# Side-chain replacements in a nanobody against ribosomal protein bS16

The target was small ribosomal subunit protein bS16.

Target sequence: MAVKLRLTRMGNKKRAFYRIVAVNSETRRDGRPLEYIGFYNPMVDPAEVKIDAEKVQKWLALGAEPTDTVRNLIKKQQA

Starting nanobody sequence: ELQLVESGGGLVQAGGSLTVSCAASGRGFSLYTLGWSRQAPGKERELVAGISTNGKAYYADTVKGRFTISRDNAKNTLYLQMNSLKPEDTAMYYCAARYITSSGKLLSYWGQGTQVTVSG

The two are predicted to dock like this:
């Protein structure tokens, strides 16, 4: 099964914020996340980002594919 | 870069045990998260077990309590101890090493696989 680390939009277009989640890209009917990893709130300045580093390590070790956006958020948290 | 070679696969009877190994060559083994995946004929590759840089292990529900993942950074080697094997564990087992660089690039390396066949 292919697992991805991606953003899921919460809220609406004017107050968008995101959860960072692990999802099974093969399970179309359920669509539910395998696990919550963190959040990203671009509506505040500076943007609020919280990422559970242990969960990131877990899913990378298990072979998950982070999207470009998630990789950039992880990079910023490591700096 | 990191090169990975699996070994230790073979034929084993149901209920038996087997250890597969993944030897790494190259630099920076200790920086990588490591894992095992498997692929049975006609099926998609599935996650089996993973181990973080600090040694914390994670398992798929299908193997919890039966499989143990470990790493030896001094020997650049990843292990999977498989106990209480079942015919449904039959698959090609692949090791992987993953690392997100400071520039945000995902480095991902895979081995060629080692076949585990459980009869009985």
């Amino acid at each position: 099964m292919a697992v991805k680390l991606r953003l899921t939009r919460m809220g609406n277009k004017k107050r968008a914020f995101y959860r960072i989640v692990a999802v099974n890209s093969e399970t179309r009917r359920d669509g539910r996340p395998l696990e919550y990893i963190g959040f990203y709130n671009p509506m505040v300045d500076p943007a609020e980002v919280k990422i559970d580093a242990e969960k990131v390590q877990k899913w990378l070790a298990l072979g998950a594919e982070p999207t470009d956006t998630v990789r950039n958020l992880i990079k910023k948290q490591q700096a | 870069e990191l090169q990975l070679v699996e070994s230790g696969g073979g034929l084993v009877q149901a209920g038996g045990s087997l250890t597969v190994s993944c030897a790494a060559s190259g630099r920076g083994f200790s920086l990588y998260t490591l894992g095992w995946s498997r692929q049975a004929p006609g099926k998609e590759r599935e996650l089996v077990a993973g181990i973080s840089t600090n040694g914390k292990a994670y398992y798929a529900d299908t193997v919890k309590g039966r499989f143990t993942i470990s790493r030896d950074n001094a020997k650049n080697t990843l292990y999977l101890q498989m106990n209480s094997l079942k015919p449904e564990d039959t698959a090609m087992y692949y090791c992987a090493a993953r690392y997100i660089t400071s520039s945000g690039k995902l480095l991902s390396y895979w081995g060629q696989g080692t076949q585990v066949t459980v009869s009985g």

All structures and binding effects described here were computed rather than measured.

## T53S, N54S and K56R

In this binder, T53S, N54S and K56R together boosted predicted binding. The starting design had no reliable pose, whereas the mutant docked with R56, in CDR2, forming a salt bridge to target E54. Binder S53 only grazed target Q57, and S54 made no lasting contact. No single replacement could be credited, and the triple mutant became the parent.

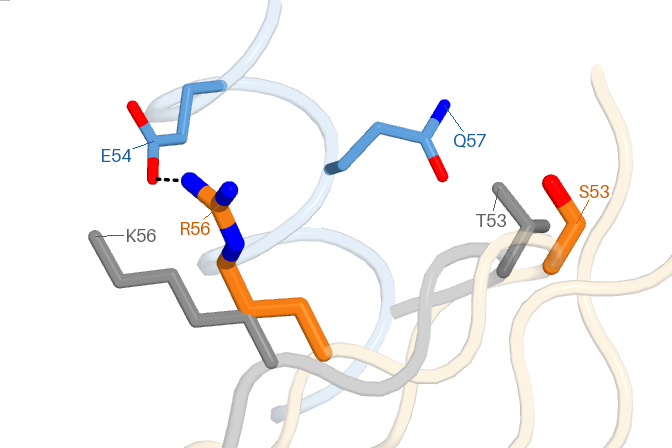
K56R and T53S near target E54 and Q57, with old side chains gray, new ones orange and target residues blue. Dashes in these pictures mark polar contacts in a single prediction; the text goes by what most predictions agree on, which may be fewer bonds.

## T33A, S102I, S103E and L106Y

T33A, S102I, S103E and L106Y gave a better predicted binder than the parent. In CDR3, L106 had rested on target P66; the larger tyrosine also reached L60 and E65 and hydrogen-bonded to the A64 backbone. In CDR1, A33 gave up threonine's hydrogen bond to target Q57, which now bonded to binder S53. Binder I102 and E103 made only glancing contacts. Although several other contacts were lost, all four replacements were carried forward.

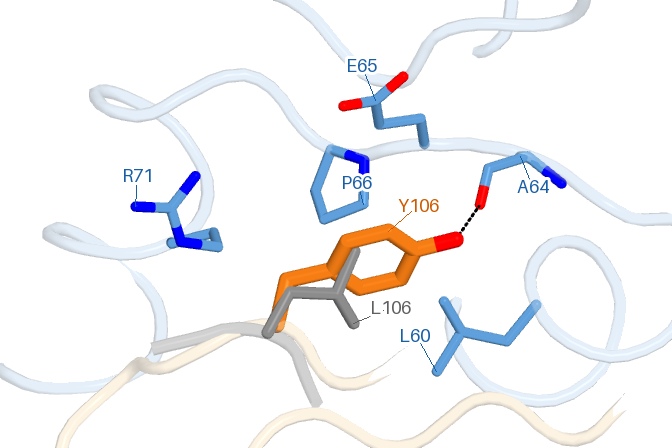
L106Y among target L60, A64, E65, P66 and R71.

## Y58E

When Y58E was applied, predicted binding weakened sharply. The CDR2 tyrosine had lain against target K58 and L62, and the mutant could not be placed reliably. Glutamate might seem a natural partner for lysine, but covering the leucine and the lysine's hydrocarbon stem probably mattered more.

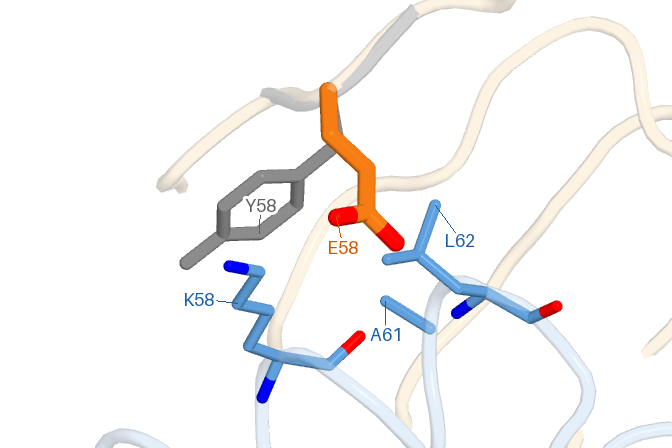
Y58E laid onto the parent's pose beside target K58, A61 and L62.

## S52T, Y58N, E103D and G104A

Modeling suggested that S52T, Y58N, E103D and G104A greatly loosened binding relative to the parent. No dependable pose remained. The changes involved the binder's contacts with target Q57, K58, L62 and R71 all at once, so the loss could not be assigned to any one of them.

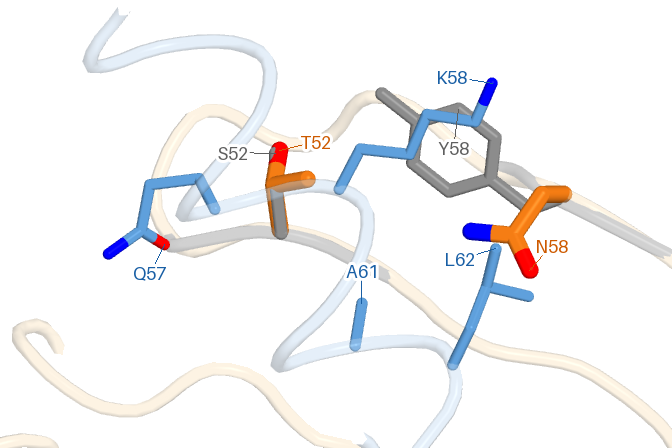
S52T and Y58N laid onto the parent's pose near target Q57, K58, A61 and L62.

## S52R, Y58W and Y106L

Following S52R, Y58W and Y106L, computed binding was severely impaired, and no clear docking emerged. Arginine and tryptophan may have crowded the target helix bearing Q57 and K58, while leucine lacked a hydroxyl for the target's A64 backbone. Their effects were not separated.

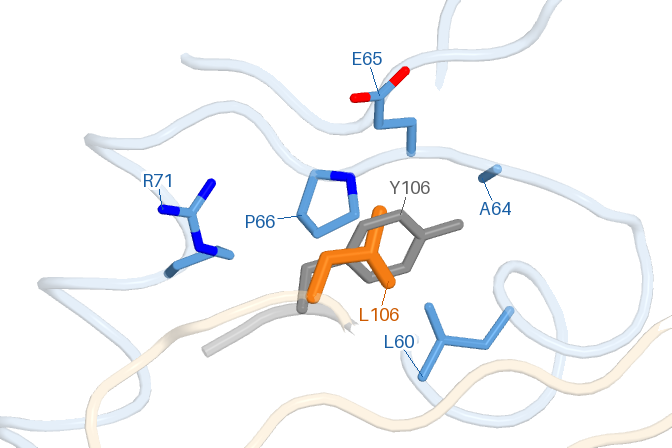
Y106L laid onto the parent's pose near target L60, A64, E65 and P66.

## G104Q

In this binder, G104Q strongly reduced predicted binding. The backbone of this CDR3 glycine had hydrogen-bonded to target R71, and the mutant had no settled pose. Glycine takes little room and permits unusual backbone angles, either of which the loop may have needed.

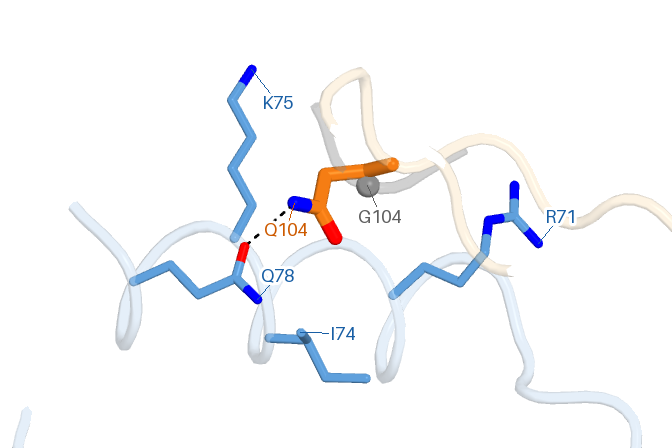
G104Q beside target R71, I74, K75 and Q78.

## S52K, R98F and I100N

S52K, R98F and I100N gave a far poorer predicted binder than the parent, with no trustworthy pose. Binder S52 had lain against target Q57, R98 against target L60 and G63, and I100 against target L60, P66 and I74. Polar asparagine plausibly suited that last, hydrophobic patch badly, although either other replacement could have contributed.

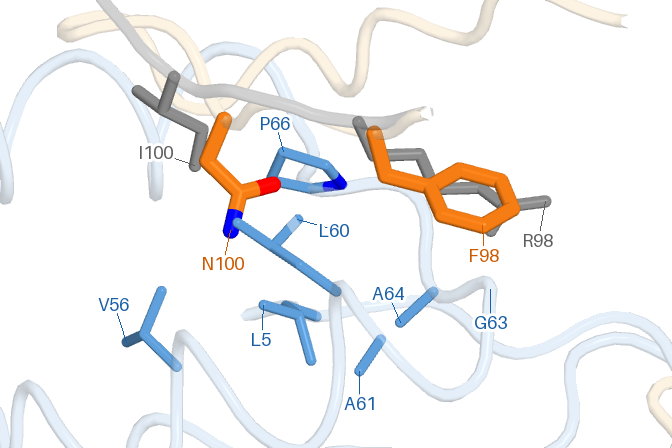
I100N and R98F laid onto the parent's pose near target L60, G63 and P66.

## S52T

When S52T was applied alone, predicted binding strengthened greatly. Serine had simply rested on target Q57; threonine also packed against K58 and hydrogen-bonded to E54. The backbone of binder L31 gained a bond to target Q57, although binder Y106 lost touch with target L60. The added methyl group probably filled space and oriented the hydroxyl.

This mutant became the parent. The earlier loss with S52T had evidently depended on the replacements accompanying it.

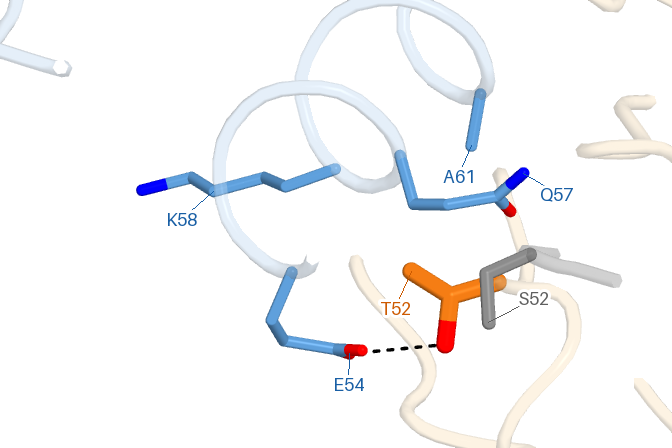
S52T beside target E54, Q57, K58 and A61.

## Y58N

The modeled complex suggested that Y58N loosened binding relative to the new parent. Asparagine still touched target K58 and L62, so the contact partners alone did not explain the decline. A small polar amide presumably covered them less well than an aromatic ring.

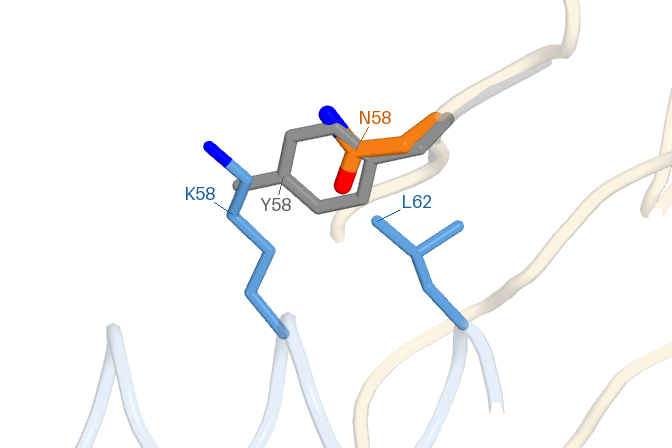
Y58N against target K58 and L62.

## E103D

Following E103D, the complex showed essentially unchanged computed binding. Both acidic side chains merely brushed target K75, so shortening this one apparently sacrificed little. The parent kept E103.

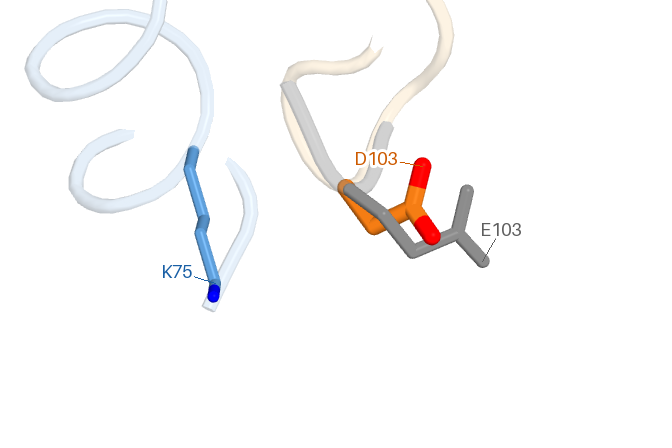
E103D near target K75.

## A33T, T101F, I102S and Y106S

In this binder, A33T, T101F, I102S and Y106S sharply reduced predicted binding, leaving the pose uncertain. The serines removed side-chain bulk that had met target Q78, E65 and P66, while threonine and phenylalanine added bulk near target A61 and I74. Lost packing, crowding or both could have been responsible.

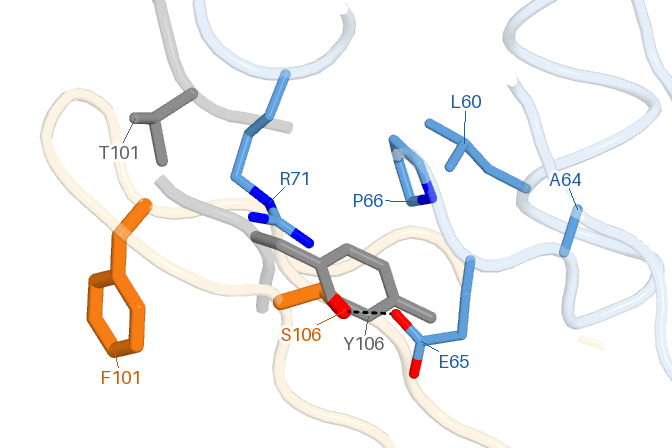
Y106S and T101F with target L60, A64, E65, P66 and R71.

## L31Y, E103V and Y106W

L31Y, E103V and Y106W gave a poorer predicted binder than the parent. Binder Y31 kept the backbone bond to target Q57, and V103 remained peripheral. Tryptophan extended the packing to target L60 and R71 but lost the bond to the A64 backbone, while binder T52 slipped off target K58. The broader ring may not have repaid those losses, but it was not tested alone.

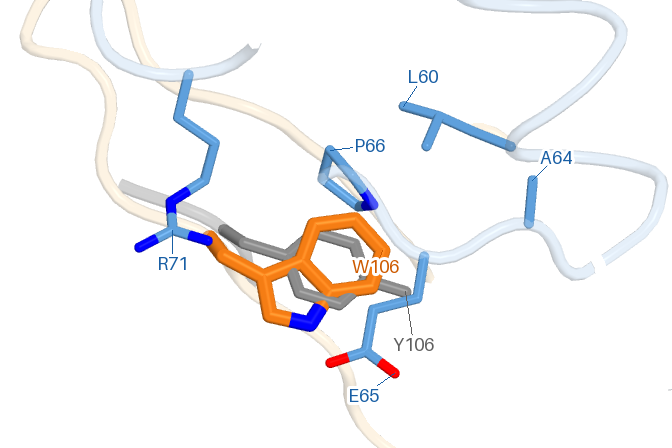
Y106W among target L60, A64, E65, P66 and R71.

## S53L

When S53L was applied, computed binding weakened greatly. Serine had hydrogen-bonded to target Q57 through both backbone and side chain, whereas leucine only leaned on it. Binder L31 also lost its bond to that glutamine, and T52 and I102 lost packing against target K58 and Q78, respectively. The small hydroxyl side chain appeared to help seat the neighboring loops.

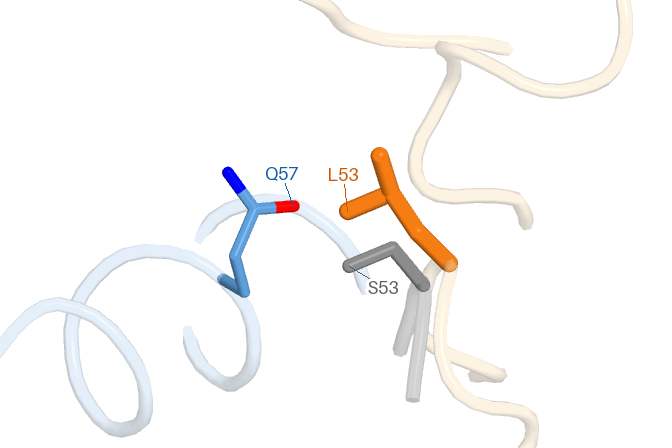
S53L beside target Q57.

## A33T, S53Y, S54K and I102Q

The modeled complex suggested that A33T, S53Y, S54K and I102Q made binding much looser than the parent's. Binder T33 gained a hydrogen bond to target Q57, but positions 53 and 31 lost theirs. Lysine at binder position 54 forfeited serine's bond to target E54 without forming a salt bridge, and Q102 only skimmed the target. The resemblance to S53L implicated position 53 without isolating it.

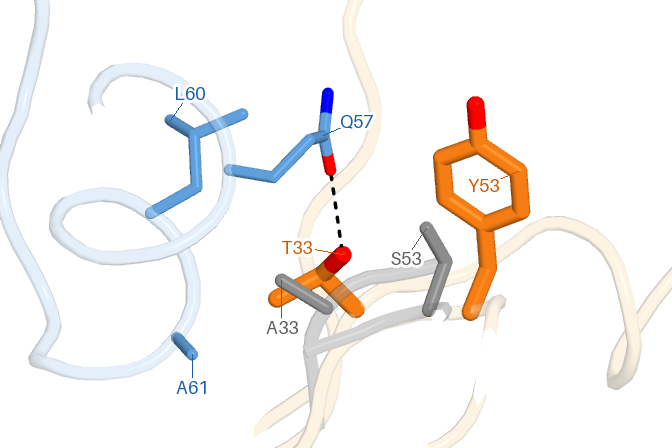
A33T and S53Y near target Q57, L60 and A61.

## Y58D, T101S and G104D

Following Y58D, T101S and G104D, predicted binding was heavily impaired, and no reliable complex emerged. Binder T101 had scarcely reached target I74. The aspartates were the likelier causes, since both fell at positions already sensitive to single replacements.

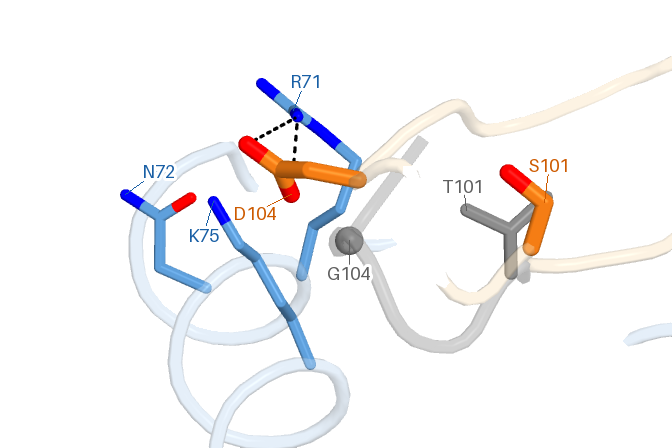
G104D and T101S near target R71, N72 and K75.

## I102D

In this binder, I102D did not appreciably alter predicted binding. Aspartate lay against target Q78 as isoleucine had, suggesting that this contact did not require a hydrophobic side chain. The parent retained I102.

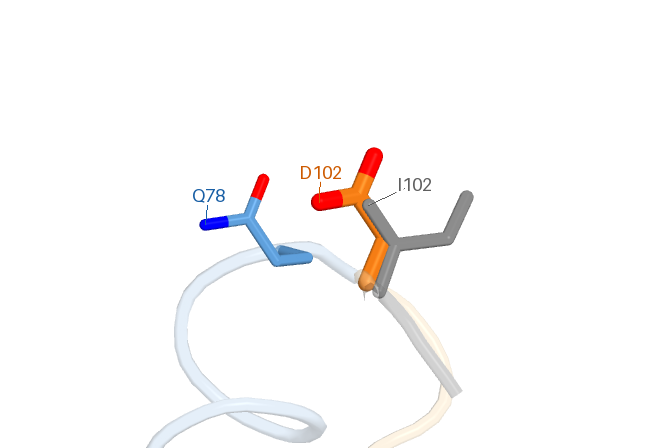
I102D beside target Q78.

## T52H

T52H gave a much poorer predicted binder than the parent. Threonine had fitted among target E54, Q57 and K58, but the histidine mutant found no convincing pose. Although histidine can form hydrogen bonds, its ring was probably too large for this space.

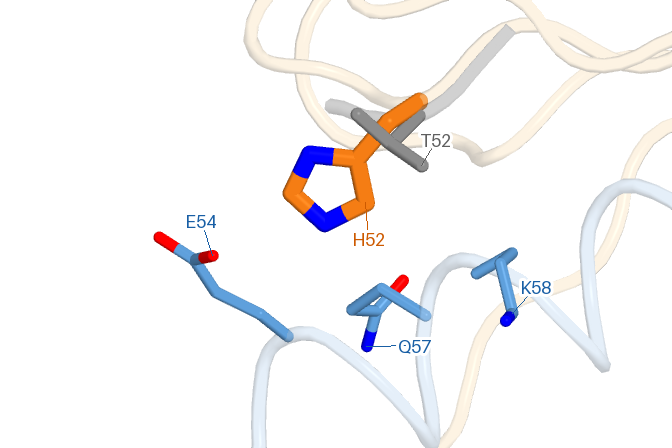
T52H among target E54, Q57 and K58.

## A33G

When A33G was applied, modeled binding fell steeply. Alanine had nestled against target Q57, L60 and A61, while glycine hardly reached A61. The backbones of binder L31 and S53 lost their bonds to target Q57, and a salt bridge gained between binder R56 and target E54 did not compensate. One methyl group seemed to support the surrounding polar network.

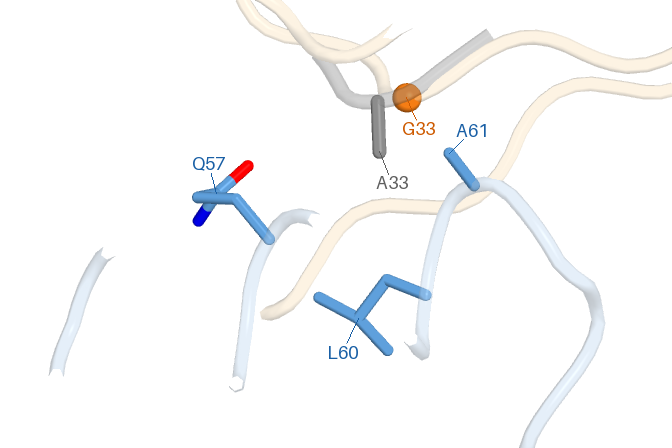
A33G beside target Q57, L60 and A61.

## What the target wants from a binder

The best design was the parent established by S52T, which also carried T33A, T53S, N54S, K56R, S102I, S103E and L106Y. It was predicted to bind far better than the starting nanobody.

Final sequence: ELQLVESGGGLVQAGGSLTVSCAASGRGFSLYALGWSRQAPGKERELVAGITSSGRAYYADTVKGRFTISRDNAKNTLYLQMNSLKPEDTAMYYCAARYITIEGKYLSYWGQGTQVTVSG

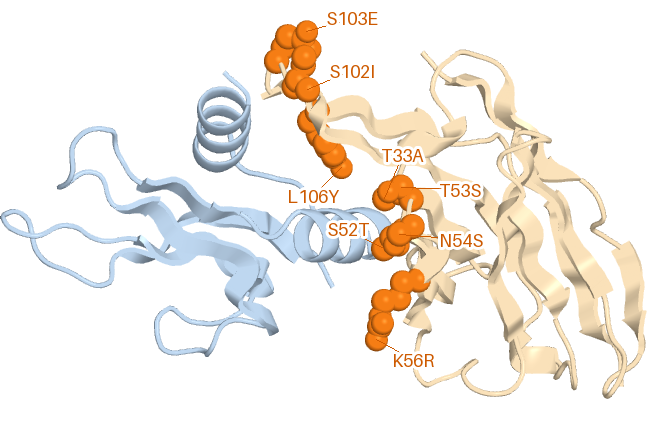
The final complex, with the target pale blue, the binder pale orange and side chains that differ from the start as orange spheres.

The predictions favored small, closely fitting side chains against the target helix around Q57: alanine at binder position 33, threonine at 52 and serine at 53, with S54 adding a bond to target E54. Beside them, tyrosine was preferred at binder position 58 to cover target K58 and L62.

In CDR3, the favored design placed R98 and hydrophobic I100 against target L60, glycine at 104 beside target R71, and tyrosine at 106 to pack against target P66 and bond to the A64 backbone. Of these, only the glycine was tested alone. Binder positions 102 and 103 each tolerated aspartate.

The predictions argued against bulky side chains at binder positions 52 and 53, removal of the methyl at 33, acidic or small polar residues at 58, and replacement of G104. Close fit and hydrogen bonding appeared to matter more than placing opposite charges near one another.